A binder for this site has to cover greasy helical surfaces while also accommodating several arginines and a proline-rich loop. The target was a TetR-like C-terminal domain-containing protein from Rathayibacter, and the starting point was a helical minibinder of 84 residues. Every structure and binding outcome here is a computer prediction, untested by experiment.

Target sequence: MRTFGHERPAAFLLVMAPAPRTPLAAQEYRDAASERLLEITARLTGEEHALDAARTLTAWATGFIGMEINGAFTLGGDVDSAWRFGVSRVVEALRSA

Starting binder: SELERLFERIREFLRDNSVEDLRDDAAELWEDFLDDLAEAIGDDELRGKSSPPLRAALRAIEEEARKSGSDEETAAKIISAFRL

The two are predicted to dock like this:
């Protein structure tokens, strides 16, 4: 995901941008698109919170990568280290949900 | 409005790319995300790049939306598949 965002920033920002009132695809297609994501997050948190975890991870990753692509991290330092730290902390926090 | 801004960005993308390019990029982006997530969780059984149901759904969205005759609407519906 992060590498793709740097290689194809326009596609990344377009797909992941918030769009609250866009024309929606039929529910069956949206369910098919999310199926594997929910399978993965159910392995992390169990079935009850699988969607909560999917939303948390997607929102965090999108926000981080979107800020990185748009040059929002201006305080110097190693942004790749911040990414690795954040991934580790968010995944570990969700594992006990 | 946010909807108008979304369509402005869609039109910008479509100046240099096709709707098919967006479909393929969206599928690759999402499959990379799933693989990264499976790796971060440490679950080898879930590792894999391909998601045939995702790619089939995106093609079906594309085919249905083209009956309306708008590439912009097709792109918007493809993007909507990734909203949770």
């Amino acid at each position: 995901m992060r590498t793709f965002g740097h290689e194809r920033p326009a596609a990344f920002l377009l797909v992941m941008a918030p769009a609250p009132r866009t024309p929606l695809a039929a529910q069956e297609y949206r369910d098919a698109a999310s199926e594997r994501l929910l399978e993965i997050t159910a392995r992390l948190t169990g079935e009850e919170h699988a969607l909560d975890a999917a939303r948390t991870l997607t929102a965090w990753a999108t926000g981080f990568i979107g800020m990185e692509i748009n040059g929002a991290f201006t305080l110097g330092g190693d942004v790749d280290s911040a990414w690795r730290f954040g991934v580790s902390r968010v995944v570990e926090a969700l594992r006990s949900a | 409005s946010e909807l108008e801004r979304l369509f402005e960005r869609i039109r910008e993308f479509l100046r240099d790319n096709s709707v098919e390019d967006l479909r393929d990029d969206a599928a690759e982006l999402w499959e990379d995300f799933l693989d990264d997530l499976a790796e971060a969780i440490g679950d080898d059984e879930l590792r894999g790049k391909s998601s045939p149901p995702l790619r089939a759904a995106l093609r079906a969205i594309e085919e249905e939306a083209r009956k309306s005759g708008s590439d912009e609407e097709t792109a918007a519906k493809i993007i909507s598949a990734f909203r949770l």

A script chose the swaps, all in the binder. Each step was compared with the working design, the best so far, and its swaps were kept only if they improved on it.

## Step 1: R9Y and L37T

After R9Y in helix 1 and L37T in helix 2, the binder was predicted to hold the target about as tightly as the starting design. Position 9 only grazed the target with either side chain. The shorter threonine left the target's L57 for I40, which binder A38 also picked up, so packing seems to have been traded evenly.

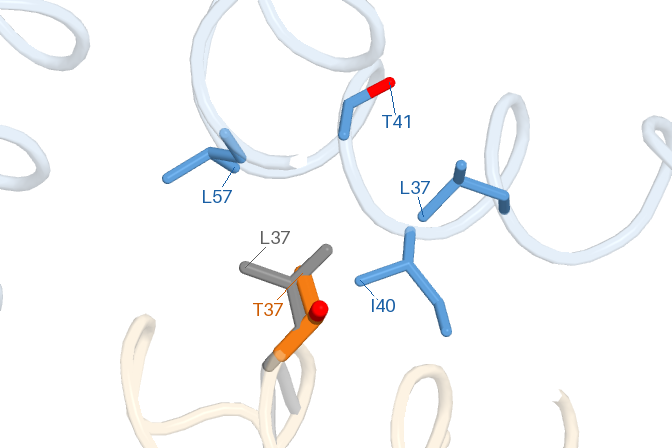
L37T near target L37, I40, T41 and L57, with the old side chain gray, the new one orange and target residues blue. Only one of the repeated predictions is pictured each time, with dashes for its possible hydrogen bonds; some don't hold up in repeat predictions, and the text doesn't count them.

## Step 2: D36E

With D36E in helix 2, predicted affinity held. Both acids hydrogen-bonded to the backbone of the target's M1, and the longer glutamate also lay against that residue. Keeping the same bond probably made the two interchangeable.

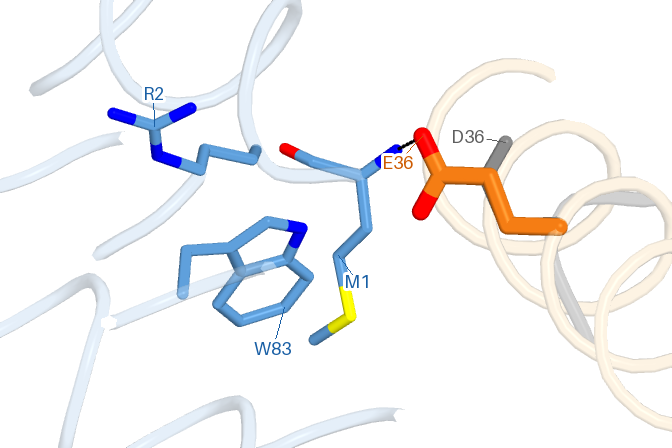
D36E beside target M1, R2 and W83.

## Step 3: L46W

Applied to the working design, L46W was binding-neutral in the model. In the loop after helix 2, leucine had rested on the target's E39, I40 and R43 and made a backbone hydrogen bond to R36. Tryptophan lay on just R36 and I40, so its extra bulk brought no broader coverage.

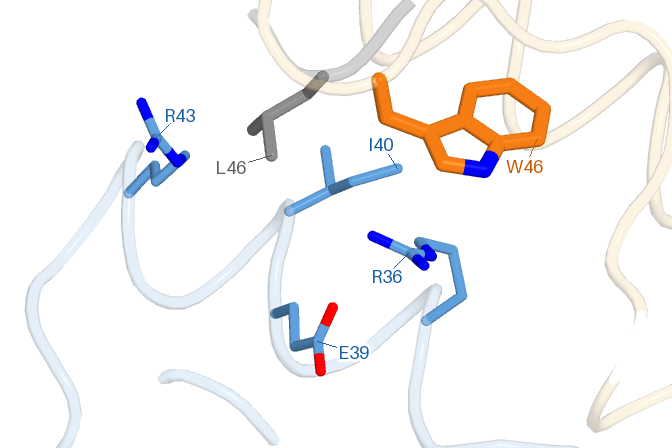
L46W with target R36, E39, I40 and R43.

## Step 4: F13Y

Compared with the working design, the binder carrying F13Y showed no real change in predicted affinity. This helix 1 ring stayed on the target's A11 and L14 but left A10, and its new hydroxyl found no partner on the target. Binder E28 also lost its salt bridge to target R8, while D25 gained packing there.

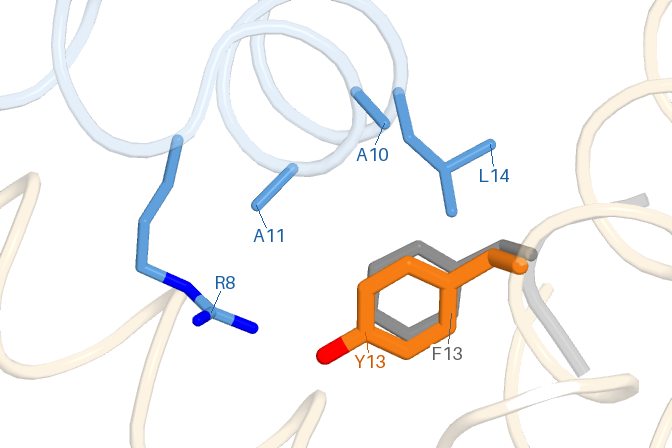
F13Y alongside target R8, A10, A11 and L14.

## Step 5: L84M

After L84M at the C-terminus, the modelled grip was about as tight as before. Methionine reproduced leucine's packing on the target's L37, A54, R55 and T58, along with the backbone hydrogen bond to R55. A flexible nonpolar chain of similar size apparently filled the space equally well.

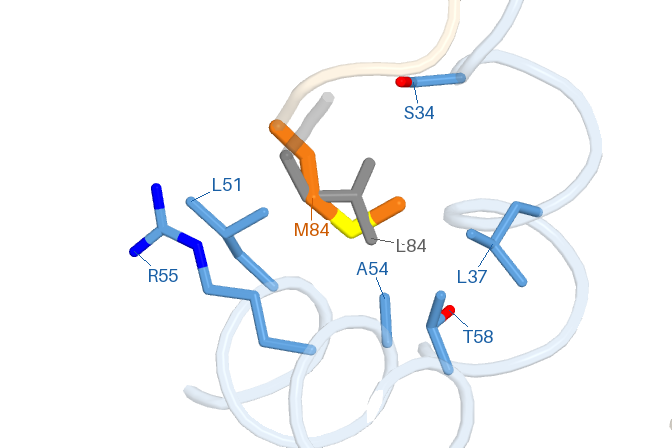
L84M among target S34, L37, L51, A54, R55 and T58.

## Step 6: L34M and L84K

As a result of L34M and L84K, predicted affinity fell sharply, and the binder could no longer be placed reliably on the target. L34, in helix 2, had lain against the target's R36, L37 and I40. L84K looks the likelier culprit, since it put a positive charge where leucine had met nonpolar surface beside target R55, but neither swap was tested alone.

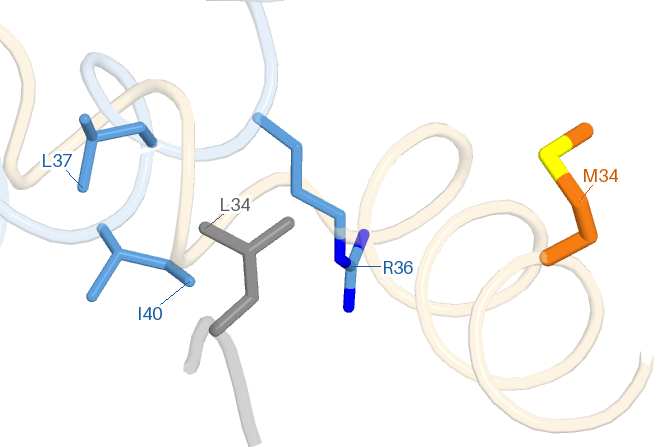
L34M, laid onto the earlier design's pose, with target R36, L37 and I40.

## Step 7: S80A

S80A in helix 4 neither favored nor disfavored predicted binding. Serine had touched the target's L24 and hydrogen-bonded to the backbone of A25, whereas alanine simply packed against both. The bond appeared dispensable, perhaps because water can satisfy a backbone group about as well.

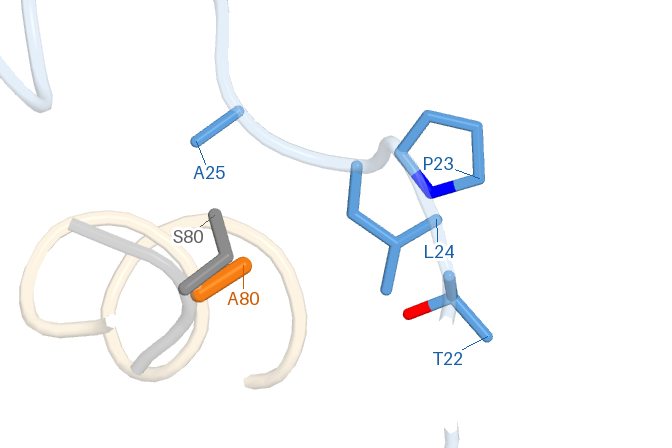
S80A next to target T22, P23, L24 and A25.

## Step 8: F33Y and K77R

Relative to the working design, the binder carrying F33Y and K77R showed a gain in predicted affinity. In helix 2, tyrosine kept phenylalanine's contacts with the target's M1, L37 and T58 and added hydrogen bonds to the side chain and backbone of T58. In helix 4, arginine settled on target L24, where lysine had touched P23. Either change could have helped, and both entered the working design.

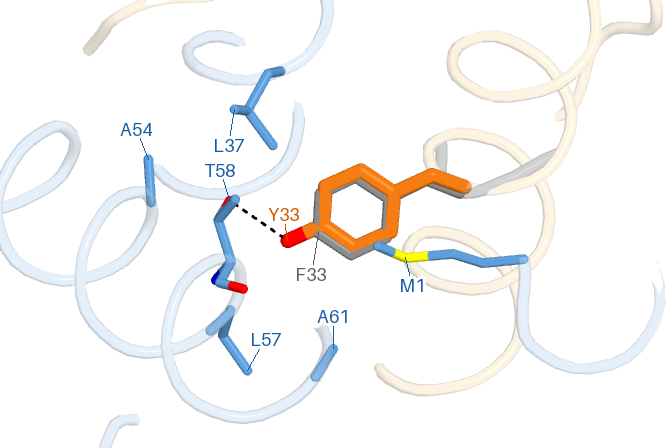
F33Y surrounded by target M1, L37, A54, L57, T58 and A61.

## Step 9: I79P and R83Y

After I79P and R83Y, the binder was expected to hold on about as tightly as the working design. Proline often disrupts helices, yet here in helix 4 it kept isoleucine's contacts with the target's L14 and V15. In the tail, tyrosine gave up arginine's hydrogen bond to the backbone of target V15 and its contact with A19, and lay on L24 instead. Gains and losses may have cancelled.

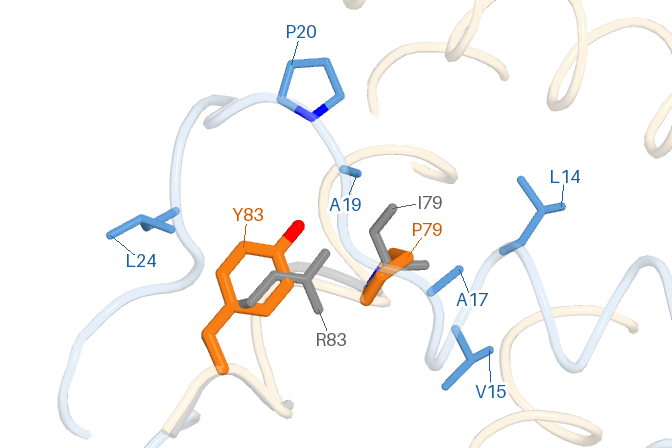
R83Y and I79P with target L14, V15, A17, A19, P20 and L24.

## Step 10: D32E

Following D32E in helix 2, computed affinity stayed level. Either acid only brushed the target's M1 and F4, so the longer chain had little to alter.

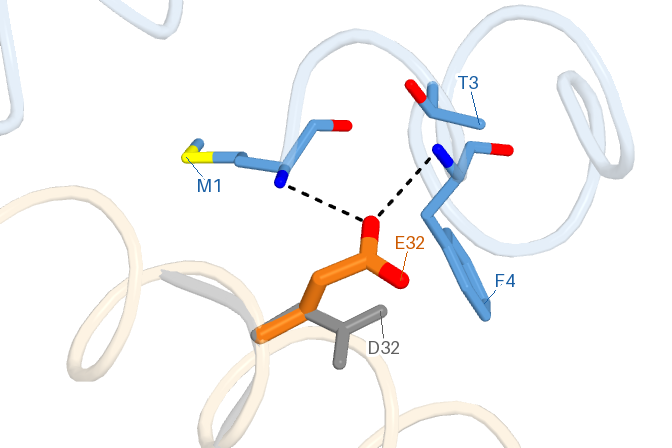
D32E near target M1, T3 and F4.

## Step 11: S51D

Applied to the working design, S51D favored binding in the prediction. Serine, in the loop before helix 3, had made no lasting contact, whereas aspartate sat against the target's R36. A negative charge beside that arginine plausibly helped, although no salt bridge was seen. This lone swap was carried forward.

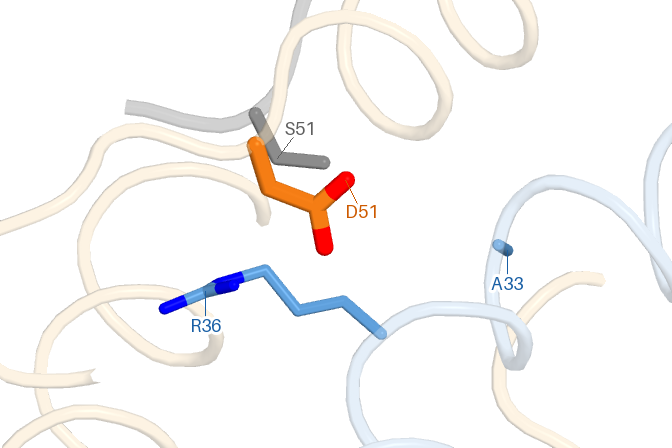
S51D beside target A33 and R36.

## Step 12: L34E and R83Q

Against the working design, the binder with L34E and R83Q gained predicted affinity. Glutamate left the target's L37 but stayed on R36 and I40, placing another acid by that arginine. R83, by then hydrogen-bonded to the backbone of target P20, became a glutamine bonded to T22. Binder E28 also gained a salt bridge to target R8. Charge matching and the new hydrogen bond were both plausible contributors, and the pair joined the working design.

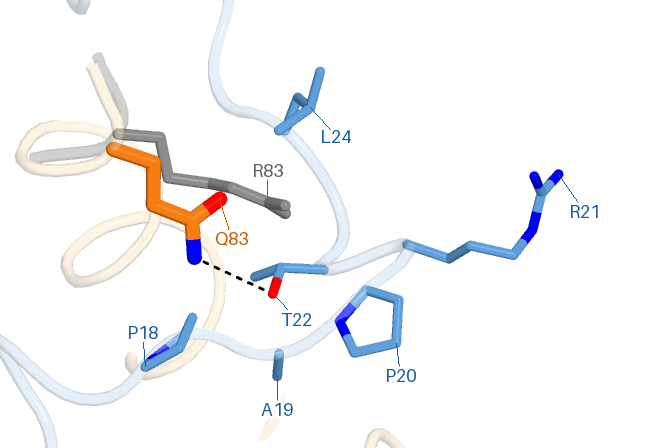
R83Q with target P18, A19, P20, R21, T22 and L24.

## Step 13: D25L and A26W

After D25L and A26W in helix 2, the binder was predicted to hold on more loosely than the working design. Leucine touched the target's F4 and R8 but could not replace aspartate's salt bridge to R8, and binder E28 lost its bridge too. Tryptophan pressed on target V15, which alanine had only skimmed. Lost charge pairing may explain the decline, though crowding by tryptophan could also have contributed.

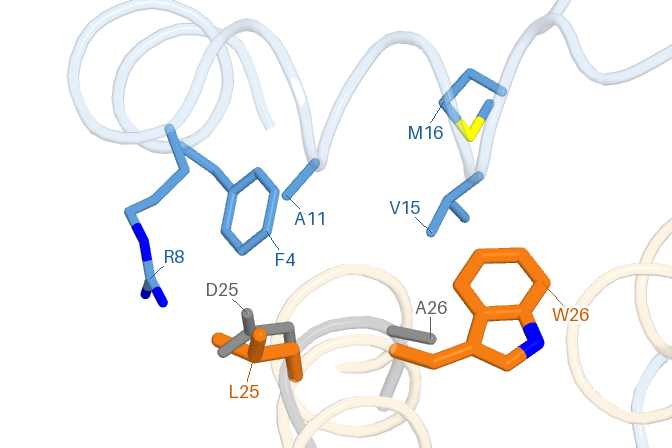
D25L and A26W with target F4, R8, A11, V15 and M16.

## Step 14: F13V and E28R

With F13V and E28R, modelled affinity held. Valine kept the target's L14 and exchanged A11 for A10. Arginine drifted off the target, giving up glutamate's contact with F4 and salt bridge to R8. The remaining bridge from binder D25 may have sufficed, helped by a new one from binder E34 to target R36.

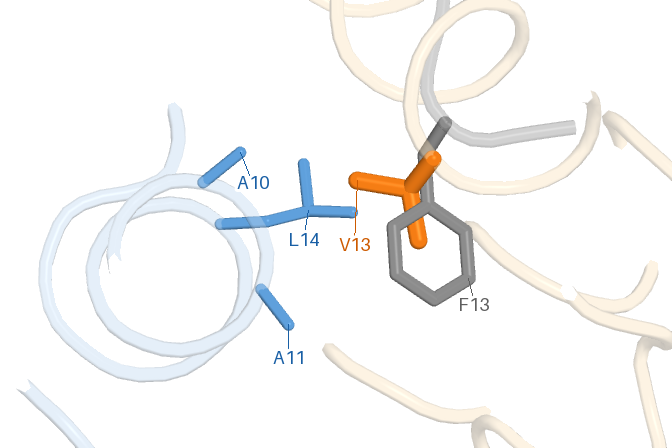
F13V near target A10, A11 and L14.

## Step 15: Y33F

Applied to the working design, Y33F left predicted binding essentially unchanged. Phenylalanine lost the hydrogen bonds to the target's T58, but still packed on M1, L37 and T58 and added L57. The ring therefore seemed to matter more than the hydroxyl, which cautions against crediting those bonds for step 8.

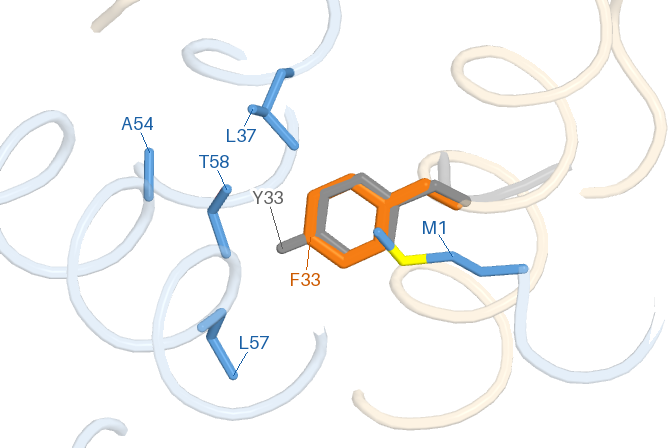
Y33F among target M1, L37, A54, L57 and T58.

## Step 16: L6A and D43N

Next to the working design, the binder carrying L6A and D43N showed similar predicted affinity. Alanine in helix 1 shed most of leucine's contact with the target's A19 and T22, though binder L3 moved onto T22. In the loop after helix 2, neutral asparagine lost the salt bridge to target R43. Neighboring binder E45 also paired with that arginine and may have covered the loss.

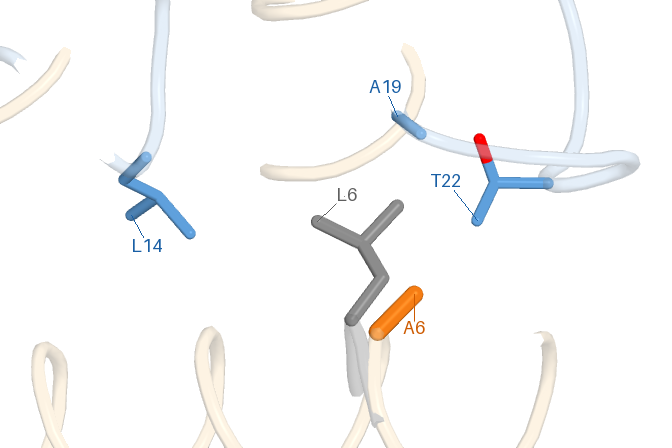
L6A with target L14, A19 and T22.

## Step 17: A38G and F82N

After A38G and F82N, the predicted hold was about as firm as the working design's. Position 38 in helix 2 hardly reached the target's I40 in either form. In helix 4, asparagine still met target V15, suggesting that this contact did not require a large ring.

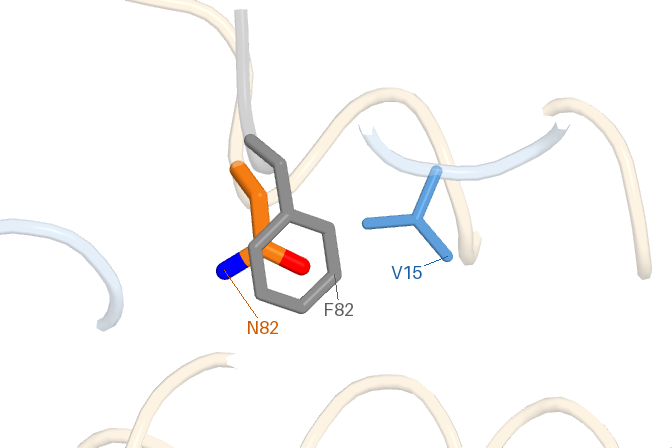
F82N beside target V15.

## Step 18: Y33F and Q83N

As a result of Y33F and Q83N, predicted affinity decreased. Phenylalanine behaved as in step 15, where it had been neutral alone, which points to Q83N or the combination. One carbon shorter than glutamine, asparagine lost the hydrogen bond to the target's T22 and only skimmed A19, P20 and L24. It probably lacked the reach.

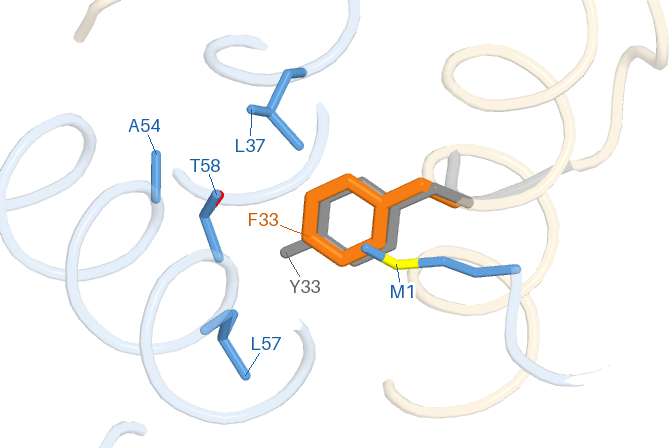
Y33F with target M1, L37, A54, L57 and T58.

## What the predictions favor

The best design overall came from step 12 and carried F33Y, L34E, S51D, K77R and R83Q. Its predicted binding was far better than the starting design's, with a confidently modelled interface.

Final binder: SELERLFERIREFLRDNSVEDLRDDAAELWEDYEDDLAEAIGDDELRGKSDPPLRAALRAIEEEARKSGSDEETAARIISAFQL

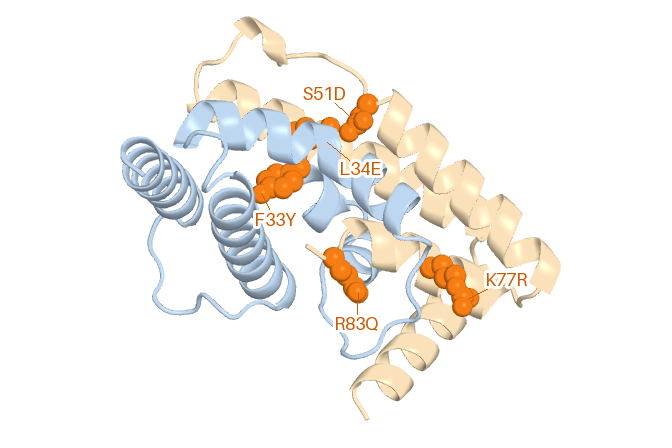
The final complex, with the target pale blue, the binder pale orange and side chains that differ from the start as orange spheres.

The predictions favor a nonpolar center. Binder L29 and W30, never swapped, covered the target's M16 and nearby greasy residues. Against target L37 and T58, either phenylalanine or tyrosine served at binder position 33, and leucine or methionine at 84.

Around that center, they favor acids facing the target's arginines: binder D51, and probably E34, by R36, with at least one acid each for R8 and R43. Along the proline-rich loop, glutamine at binder position 83 reached target T22, and R77 was retained, though its own contribution was never isolated.

The changes to avoid, each implicated only within a pair, are lysine at 84, asparagine at 83, and losing the acid at 25 while adding bulk at 26. Larger rings at binder positions 9, 13 and 46 brought no predicted benefit.